A phenylalanine on a loop, beside a run of helices bearing both hydrophobic and charged side chains, was the landmark of this site on a PucR family transcriptional regulator from Rhodococcus.

The target sequence, possibly a single domain of the protein: MDHSRNALGALRKSLLDSVAPAVDPADPLASEQLPLVADYLEFLRTRIYRIHERSRFELGEYLRMAEGVLTRVPTRSIPAIVDLTKHIDASRSARESASTGTTELIELGATLAAAVSTVVQDESLPDEVRLAVSTWVSAASRDLLAFERSWYAPFGFEAAPEKLRSIDEFL

The starting minibinder, 67 residues long: MRRREAEEEFDRKVEELLRLAPEKDPEVREFAEELKGFKSRRFAGASYILRSSAIAIVLDLLLDAFR

The two are predicted to dock like this:
Amino acid sequence: MDHSRNALGALRKSLLDSVAPAVDPADPLASEQLPLVADYLEFLRTRIYRIHERSRFELGEYLRMAEGVLTRVPTRSIPAIVDLTKHIDASRSARESASTGTTELIELGATLAAAVSTVVQDESLPDEVRLAVSTWVSAASRDLLAFERSWYAPFGFEAAPEKLRSIDEFL
Amino acid sequence: MRRREAEEEFDRKVEELLRLAPEKDPEVREFAEELKGFKSRRFAGASYILRSSAIAIVLDLLLDAFR
Repeated sequence: MDHSRNALGALRKSLLDSVAPAVDPADPLASEQLPLVADYLEFLRTRIYRIHERSRFELGEYLRMAEGVLTRVPTRSIPAIVDLTKHIDASRSARESASTGTTELIELGATLAAAVSTVVQDESLPDEVRLAVSTWVSAASRDLLAFERSWYAPFGFEAAPEKLRSIDEFL
Repeated sequence: MRRREAEEEFDRKVEELLRLAPEKDPEVREFAEELKGFKSRRFAGASYILRSSAIAIVLDLLLDAFR
């Protein structure tokens, strides 16, 4: 049985109850950093069991982005497109398997993003195609940004976190 | 030191994206403005999170698209 959520809560409690009183209040670095470490433990506690779901969601978004790039580039023999197609196929297969691990899903997403970047930077693309691809990449990234803001909301980055969508709307 | 460098690099990239893209593509402008809002709060862990996130990946993709 995994106890990571409870362990993170216990670490935060120990930090605040036992370690914090021993910190020299005149030490400005320690005084600033201690509550941030406590906040990070609480963030991890709320997210630790959702990391696999996150990895599948993000790979799905990168895959959708990559597929749209592929449909917008008519020339299929460009080496960057051949490479992108290969990584799209690998990502589709990995998403269909319930046994694909979190680390592999994350790496596939990063690989798709790099392959998209190589296509966008390919000097052989006509300007019209490059603009269509760039516009699509921008549009396809909206849910990734919204999700990342919501994922990190417990860490306290947002001025109005109550206005953010719940991560359950994405996962 | 490494944290400070990463924060400065992230800020530089956001400003570059705002310069390169936004008047021609309102979606990219909205994305870049949201990134500035995301960074308006400063925390010790922020640079690590930003370097490791999908946000950083998408920022690099968009910069590559508009450079």

Every structure and every effect on binding here was computed, not measured. Each variant was made from, and compared with, the best design at that point, called the parent sequence.

The model suggested that Ala54Gly left affinity for the target higher than before, and it was kept. At the start of the binder's fourth helix, alanine had rested against target Glu148, whereas glycine only grazed that residue, Arg54, Tyr62 and Tyr152. Elsewhere, binder Glu34 gained a hydrogen bond to the backbone of target Ala159, so the benefit may have come from a small resettling of the interface.

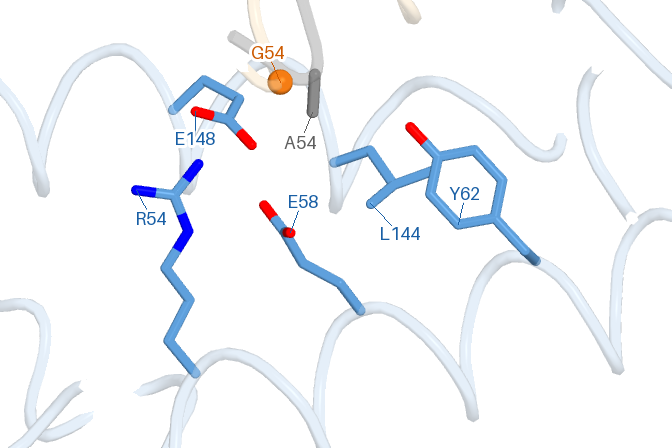
Ala54Gly, with the old side chain in gray, the new residue in orange, and target Arg54, Tyr62, Glu148 and their neighbours in blue. The close-ups each come from a single predicted structure, whose polar contacts are dashed; the text counts only contacts that most of the models share.

Note on Ile49Val/Ile57Ala: predicted binding went up, and both replacements were carried forward. In the third helix, Val49 kept isoleucine's contacts with target Tyr40 and Phe155 and added Phe157. In the fourth, Ala57 lost target Ala110 and only brushed Tyr62. The pose shifted, perhaps because smaller side chains let the binder seat differently, but neither replacement could be credited alone.

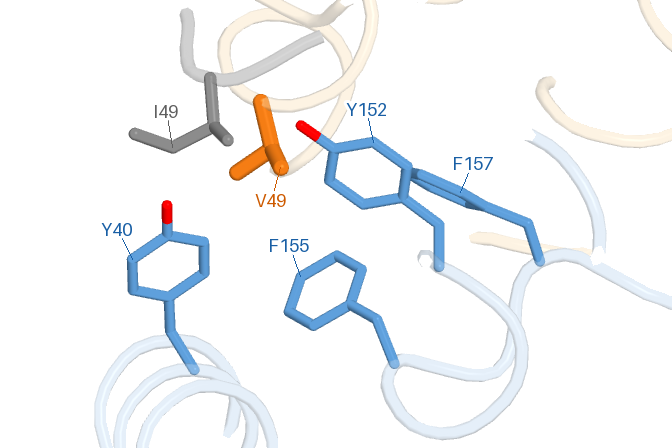
Ile49Val among target Tyr40, Tyr152, Phe155 and Phe157.

Summary for Phe31Glu/Phe38Tyr: a predicted improvement, which joined the parent sequence. On the second helix, Glu31 still lay against target Leu145 and turned simple packing with Arg149 into a salt bridge. Tyr38 kept a ring against target Phe157 and Glu158 while adding a hydrogen bond to the latter. Both plausibly gave a charged target residue a suitable polar partner.

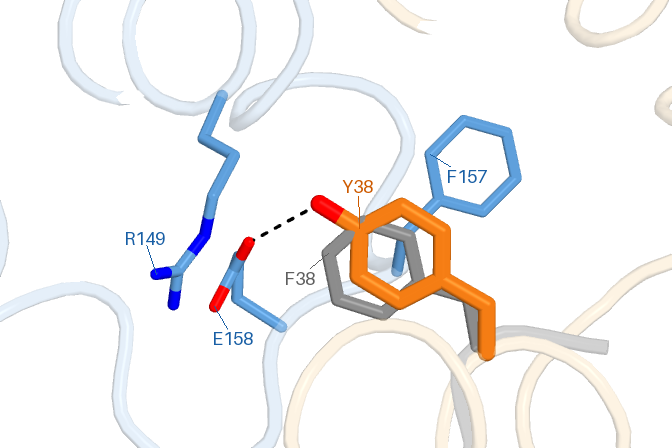
Phe38Tyr beside target Arg149, Phe157 and Glu158.

The Leu61Phe variant's modelled engagement with the target faded sharply, so leucine stayed. This fourth-helix residue had sat against target Met65 and Ser117, and the ring reached Ala113 and Val137 as well. The extra contact did not help, possibly because a rigid aromatic group fitted the space poorly.

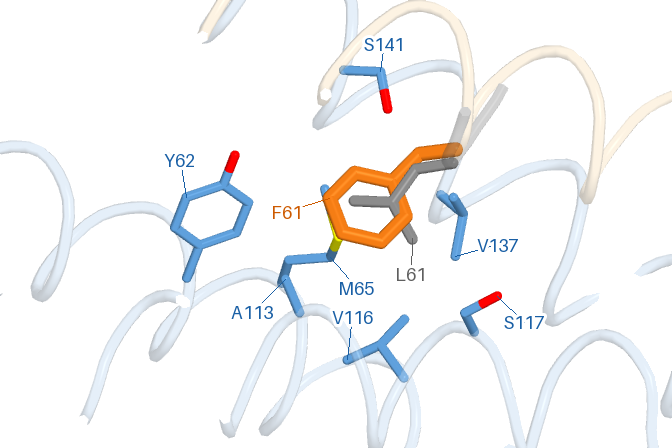
Leu61Phe among target Met65, Ala113, Ser117 and Val137.

Ala46Ser appeared to improve predicted binding and was retained. Both side chains lay against target Phe157 from the third helix, and the hydroxyl made no new hydrogen bond to the target. The contacts did not explain the gain.

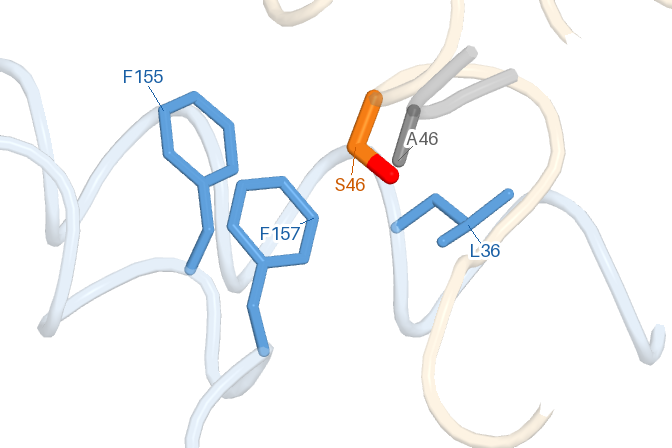
Ala46Ser near target Leu36, Phe155 and Phe157.

The model put affinity far lower with Gly45Ala, which was dropped. In the loop before the third helix, either residue only skimmed target Gln33 and Leu36. Binder Arg42 gained contacts, including a salt bridge to target Asp39, hinting that the loop rearranged. Glycine may have allowed a backbone shape that alanine disfavored.

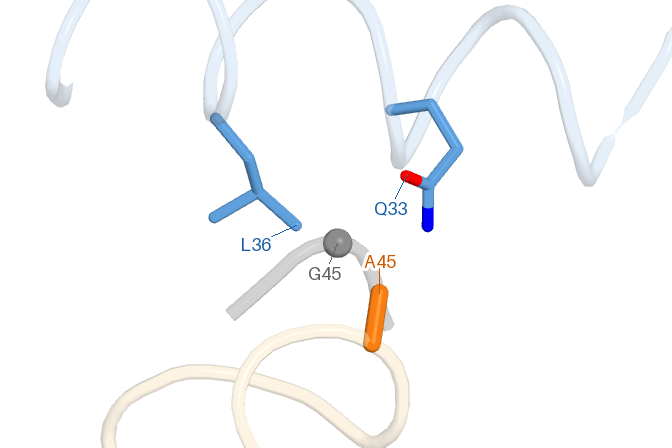
Gly45Ala near target Gln33 and Leu36, with the old binder laid onto the new pose.

Note on Ala44Leu/Ile55His: predicted binding went down steeply, and neither was kept. Loop residue 44 remained at the fringe of target Gln33 and Leu36. On the fourth helix, His55 preserved isoleucine's packing with target Glu148 and Tyr152, reached Phe157 and hydrogen-bonded to the Glu148 backbone. However, binder Phe43 left target Leu36 and binder Ser46 left target Phe157. A disturbed loop or a partly buried polar ring could have been responsible.

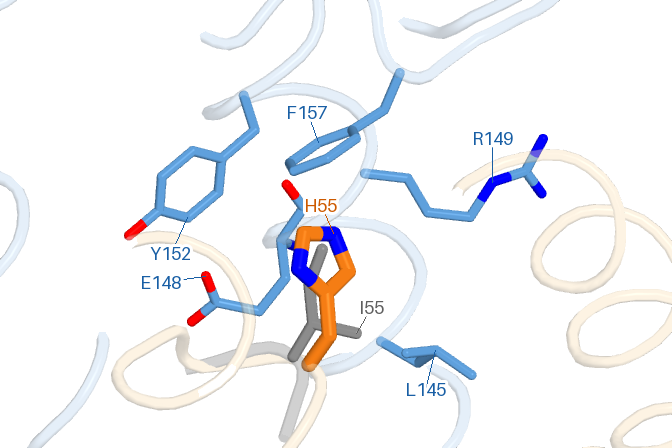
Ile55His among target Glu148, Tyr152 and Phe157.

Summary for Tyr38Asn/Phe43Val: a large predicted setback, so the parent sequence stood. Asn38 retained tyrosine's contacts with target Phe157 and Glu158 and added a hydrogen bond to the Ala159 backbone. In the loop, Val43 lost phenylalanine's hold on target Leu36. Binder Asp25 and Val28 also stopped packing against target Arg142, so the cost may have been spread across the interface.

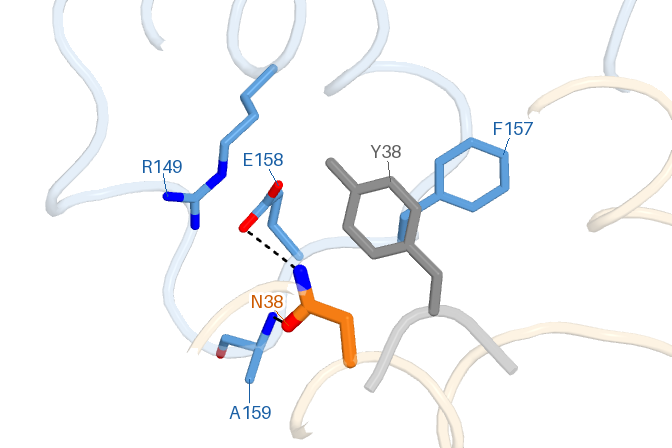
Tyr38Asn beside target Phe157, Glu158 and Ala159.

The Asp25His variant's computed engagement with the target weakened greatly, and it was discarded. From the loop before the second helix, aspartate had made a hydrogen bond to target Ser138 and a salt bridge to Arg142. Histidine gave up both and leaned on target Ser134. Binder Glu27 and Glu30 took over the abandoned partners, apparently without making up for a short carboxylate in that position.

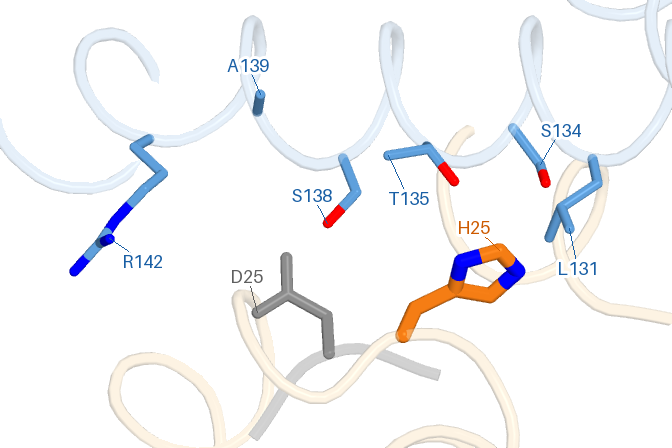
Asp25His near target Ser134, Ser138 and Arg142.

Ala65Trp appeared to impair predicted binding severely and was not kept. Near the end of the fourth helix, alanine had touched target Ser134 and formed a backbone hydrogen bond to it. Tryptophan lost these and spread across target Met65, Val116, Val120, Val137 and Ser141, with a hydrogen bond to Ser117. Binder Leu61 already used much of that surface, so crowding was a plausible cause.

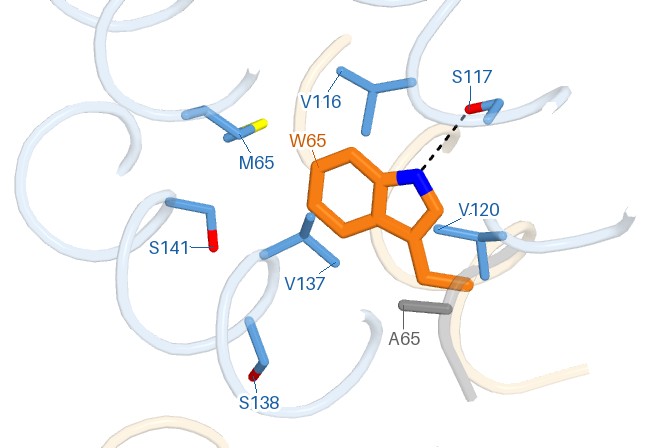
Ala65Trp among target Met65, Val116, Ser117, Val120 and Val137.

The model suggested that Glu31Ile/Tyr38Phe left affinity lower than before, and the polar pair stayed. Ile31 traded target Leu145 and the Arg149 salt bridge for contact with Arg142. Phe38 kept its packing but could not hydrogen-bond to target Glu158, and binder Asp25 lost its salt bridge to target Arg142. The result was consistent with this edge of the site preferring polar partners.

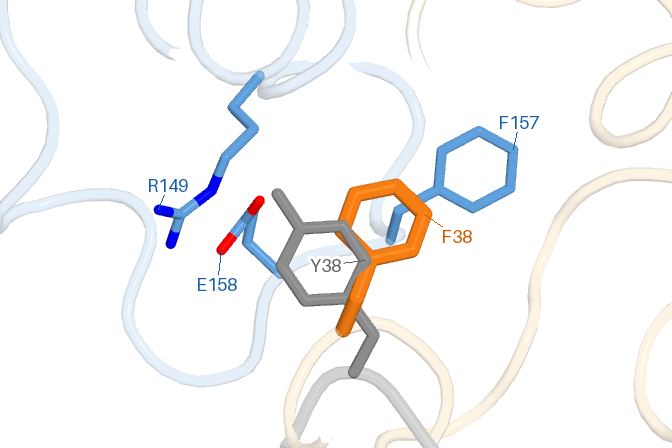
Tyr38Phe beside target Arg149, Phe157 and Glu158, with the old binder laid onto the new pose.

Note on Glu27Met/Leu61Met: predicted binding went down, and both were set aside. On the second helix, Met27 still touched target Arg142 but had no charge to pair with it. Met61 stayed against target Met65, Val116 and Val137, exchanging Ser117 for Ala113. The missing salt bridge was one likely cost, though the more flexible chain at 61 may also have mattered.

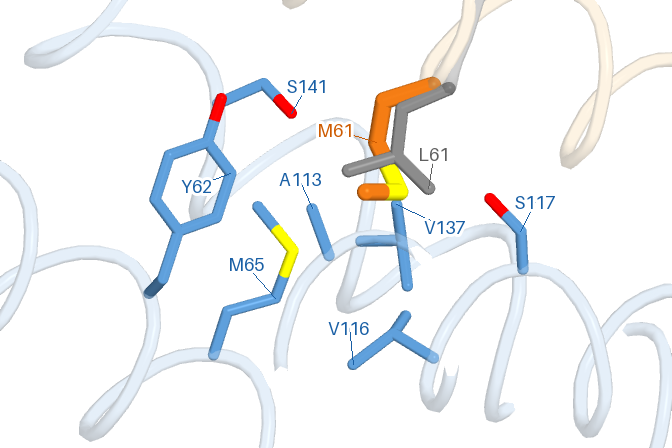
Leu61Met among target Met65, Ala113, Val116 and Val137.

Summary for Leu35Ala/Ala44Ile: a major computed setback, not carried forward. On the second helix, Leu35 had covered target Leu145 and Arg149, while Ala44 had hardly reached the target. The variant could not be placed reliably, so there were no new contacts to interpret. Lost hydrophobic packing and a branched residue in the loop were both candidate causes.

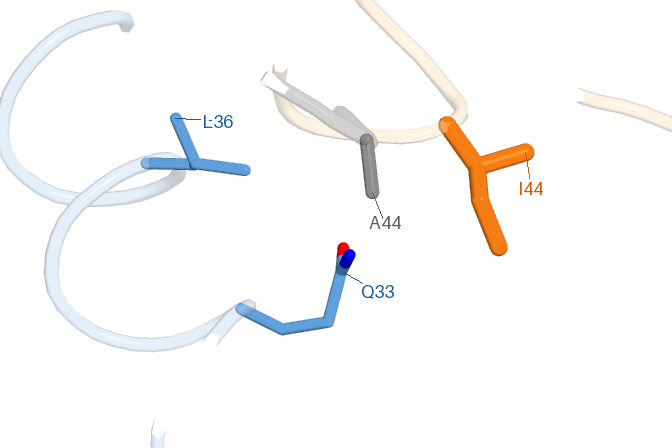
Ala44Ile with target Gln33 and Leu36.

The Val28Ala/Ile55Val variant's predicted engagement fell off heavily, leaving the parent sequence unchanged. On the second helix, Ala28 lost valine's contact with target Arg142 and only grazed Ser138. Val55 kept target Glu148 but touched Arg149 instead of Tyr152. Shortening either side chain, or both, may have loosened the fit.

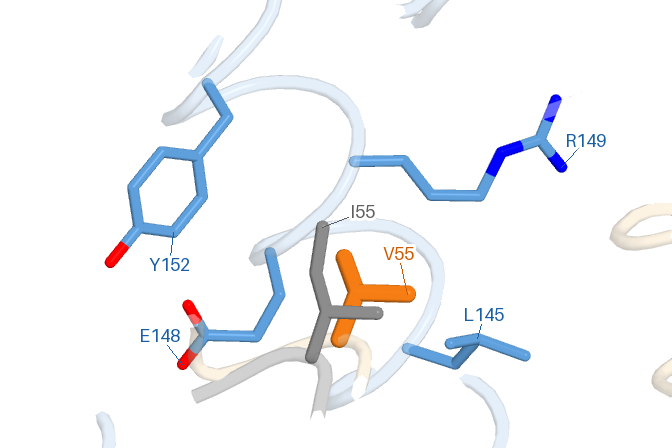
Ile55Val among target Leu145, Glu148, Arg149 and Tyr152.

Gly45Leu appeared to impair modelled binding greatly, and glycine stayed. Leucine made real contact with target Leu36 and Phe155, where glycine had made little of any kind, but binder Phe43 lost target Leu36. As with alanine here, binder Arg42 paired with target Asp39. Similar results from small and large side chains pointed to a backbone requirement for glycine.

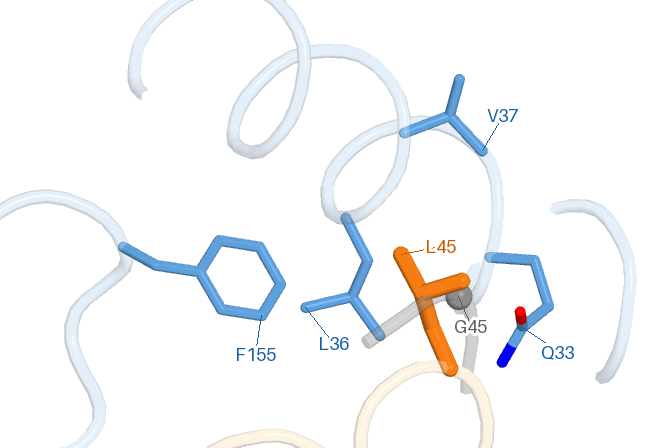
Gly45Leu near target Gln33, Leu36, Val37 and Phe155.

The model suggested that Phe43Ser raised affinity, and it entered the parent sequence. Serine gave up the ring's contact with target Leu36 and merely brushed Asp39, while Arg3 on the binder's first helix gained a salt bridge to target Glu32. A small polar residue may have suited this loop better. The ring was evidently dispensable, so the Tyr38Asn/Phe43Val loss more likely reflected asparagine at 38 or valine itself.

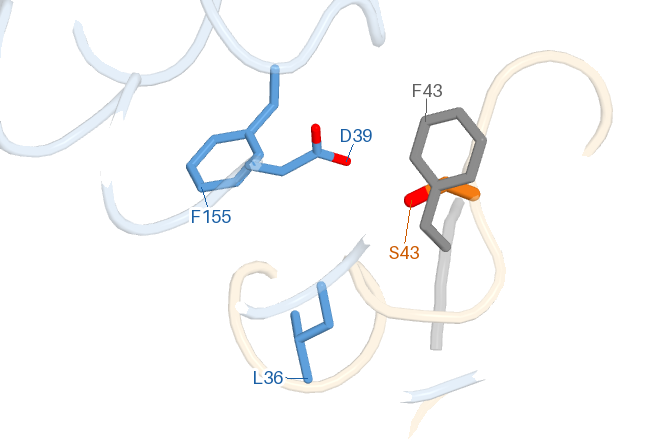
Phe43Ser near target Leu36, Asp39 and Phe155.

Note on Gly54Lys: predicted binding stayed about where it was, and glycine was retained. Lysine kept the backbone hydrogen bond to target Tyr152 and added packing with Glu148 and a salt bridge to Glu58, for no net gain. Since a long side chain was tolerated, size alone did not explain glycine's earlier advantage over alanine.

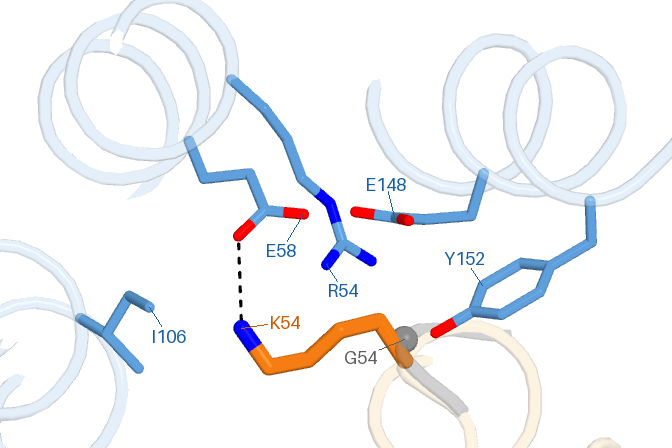
Gly54Lys among target Arg54, Glu58, Glu148 and Tyr152.

Summary for Arg3Lys: a roughly neutral change in predicted binding, so arginine stayed. Lysine lost the packing and salt bridge with target Glu32 and found no lasting substitute. That bridge therefore seemed to contribute little, and was unlikely to account for the Phe43Ser gain.

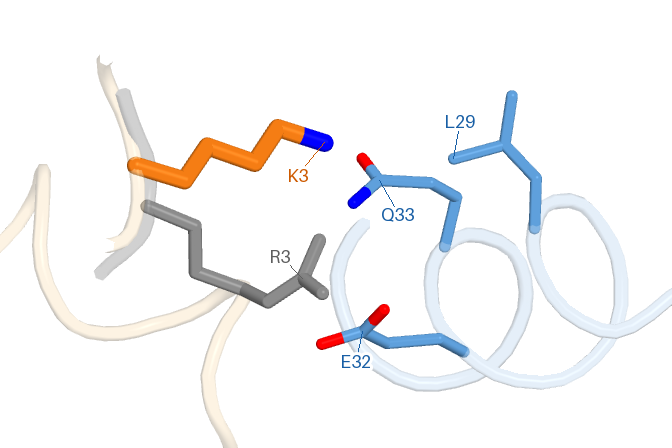
Arg3Lys near target Leu29, Glu32 and Gln33.

The Ser53Leu variant's predicted engagement with the target faded, and it was dropped. In the turn before the fourth helix, serine had touched target Tyr152, and leucine added Phe155. Binder Arg3 lost its salt bridge, but that had already looked expendable. The contacts gave no clear explanation, though serine may have suited the turn better.

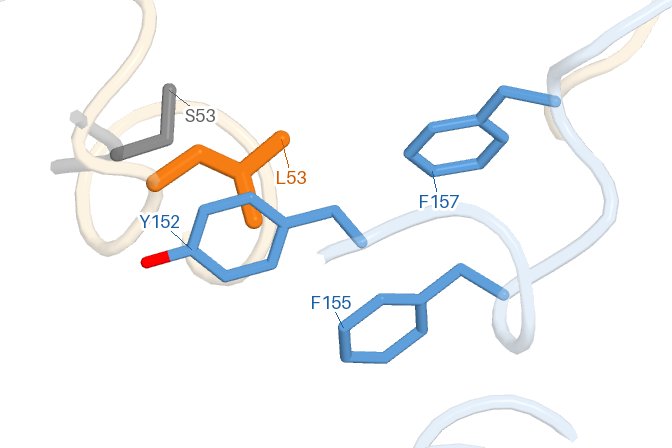
Ser53Leu beside target Tyr152, Phe155 and Phe157.

The best design overall carried Phe31Glu/Phe38Tyr/Phe43Ser/Ala46Ser/Ile49Val/Ala54Gly/Ile57Ala. It was predicted to bind far better than the starting design, with a confidently modelled interface.

Its sequence: MRRREAEEEFDRKVEELLRLAPEKDPEVREEAEELKGYKSRRSAGSSYVLRSSGIAAVLDLLLDAFR

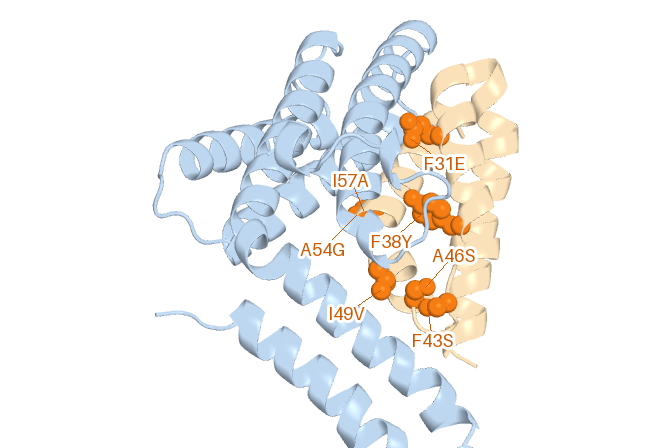
The whole final complex, with the target in pale blue, the binder in pale orange and the side chains that differ from the start as orange spheres.

The predictions favored a binder that met the target's arginines with acids: Asp25 and Glu27 at target Arg142, and Glu31 at target Arg149, with Val28 and Leu35 packing alongside. Of these, only Asp25 was tested alone. Around target Tyr152, Phe155, Phe157 and Glu158, they favored a hydrogen-bonding ring at binder position 38, serines at 46 and 53, and aliphatic residues at 49 and 55, although the evidence for 38, 49 and 55 came from paired replacements. Further along the fourth helix, they preferred leucine at 61 against target Met65 and Val137, and a small residue at 65 beside target Ser134.

The binder's loop did best with serine at 43 and glycine at 45, while position 54 accepted glycine or lysine. The changes to avoid, by these predictions, were removing the acids, adding a side chain at 45, and putting large aromatics at 61 or 65, even when they touched more of the target.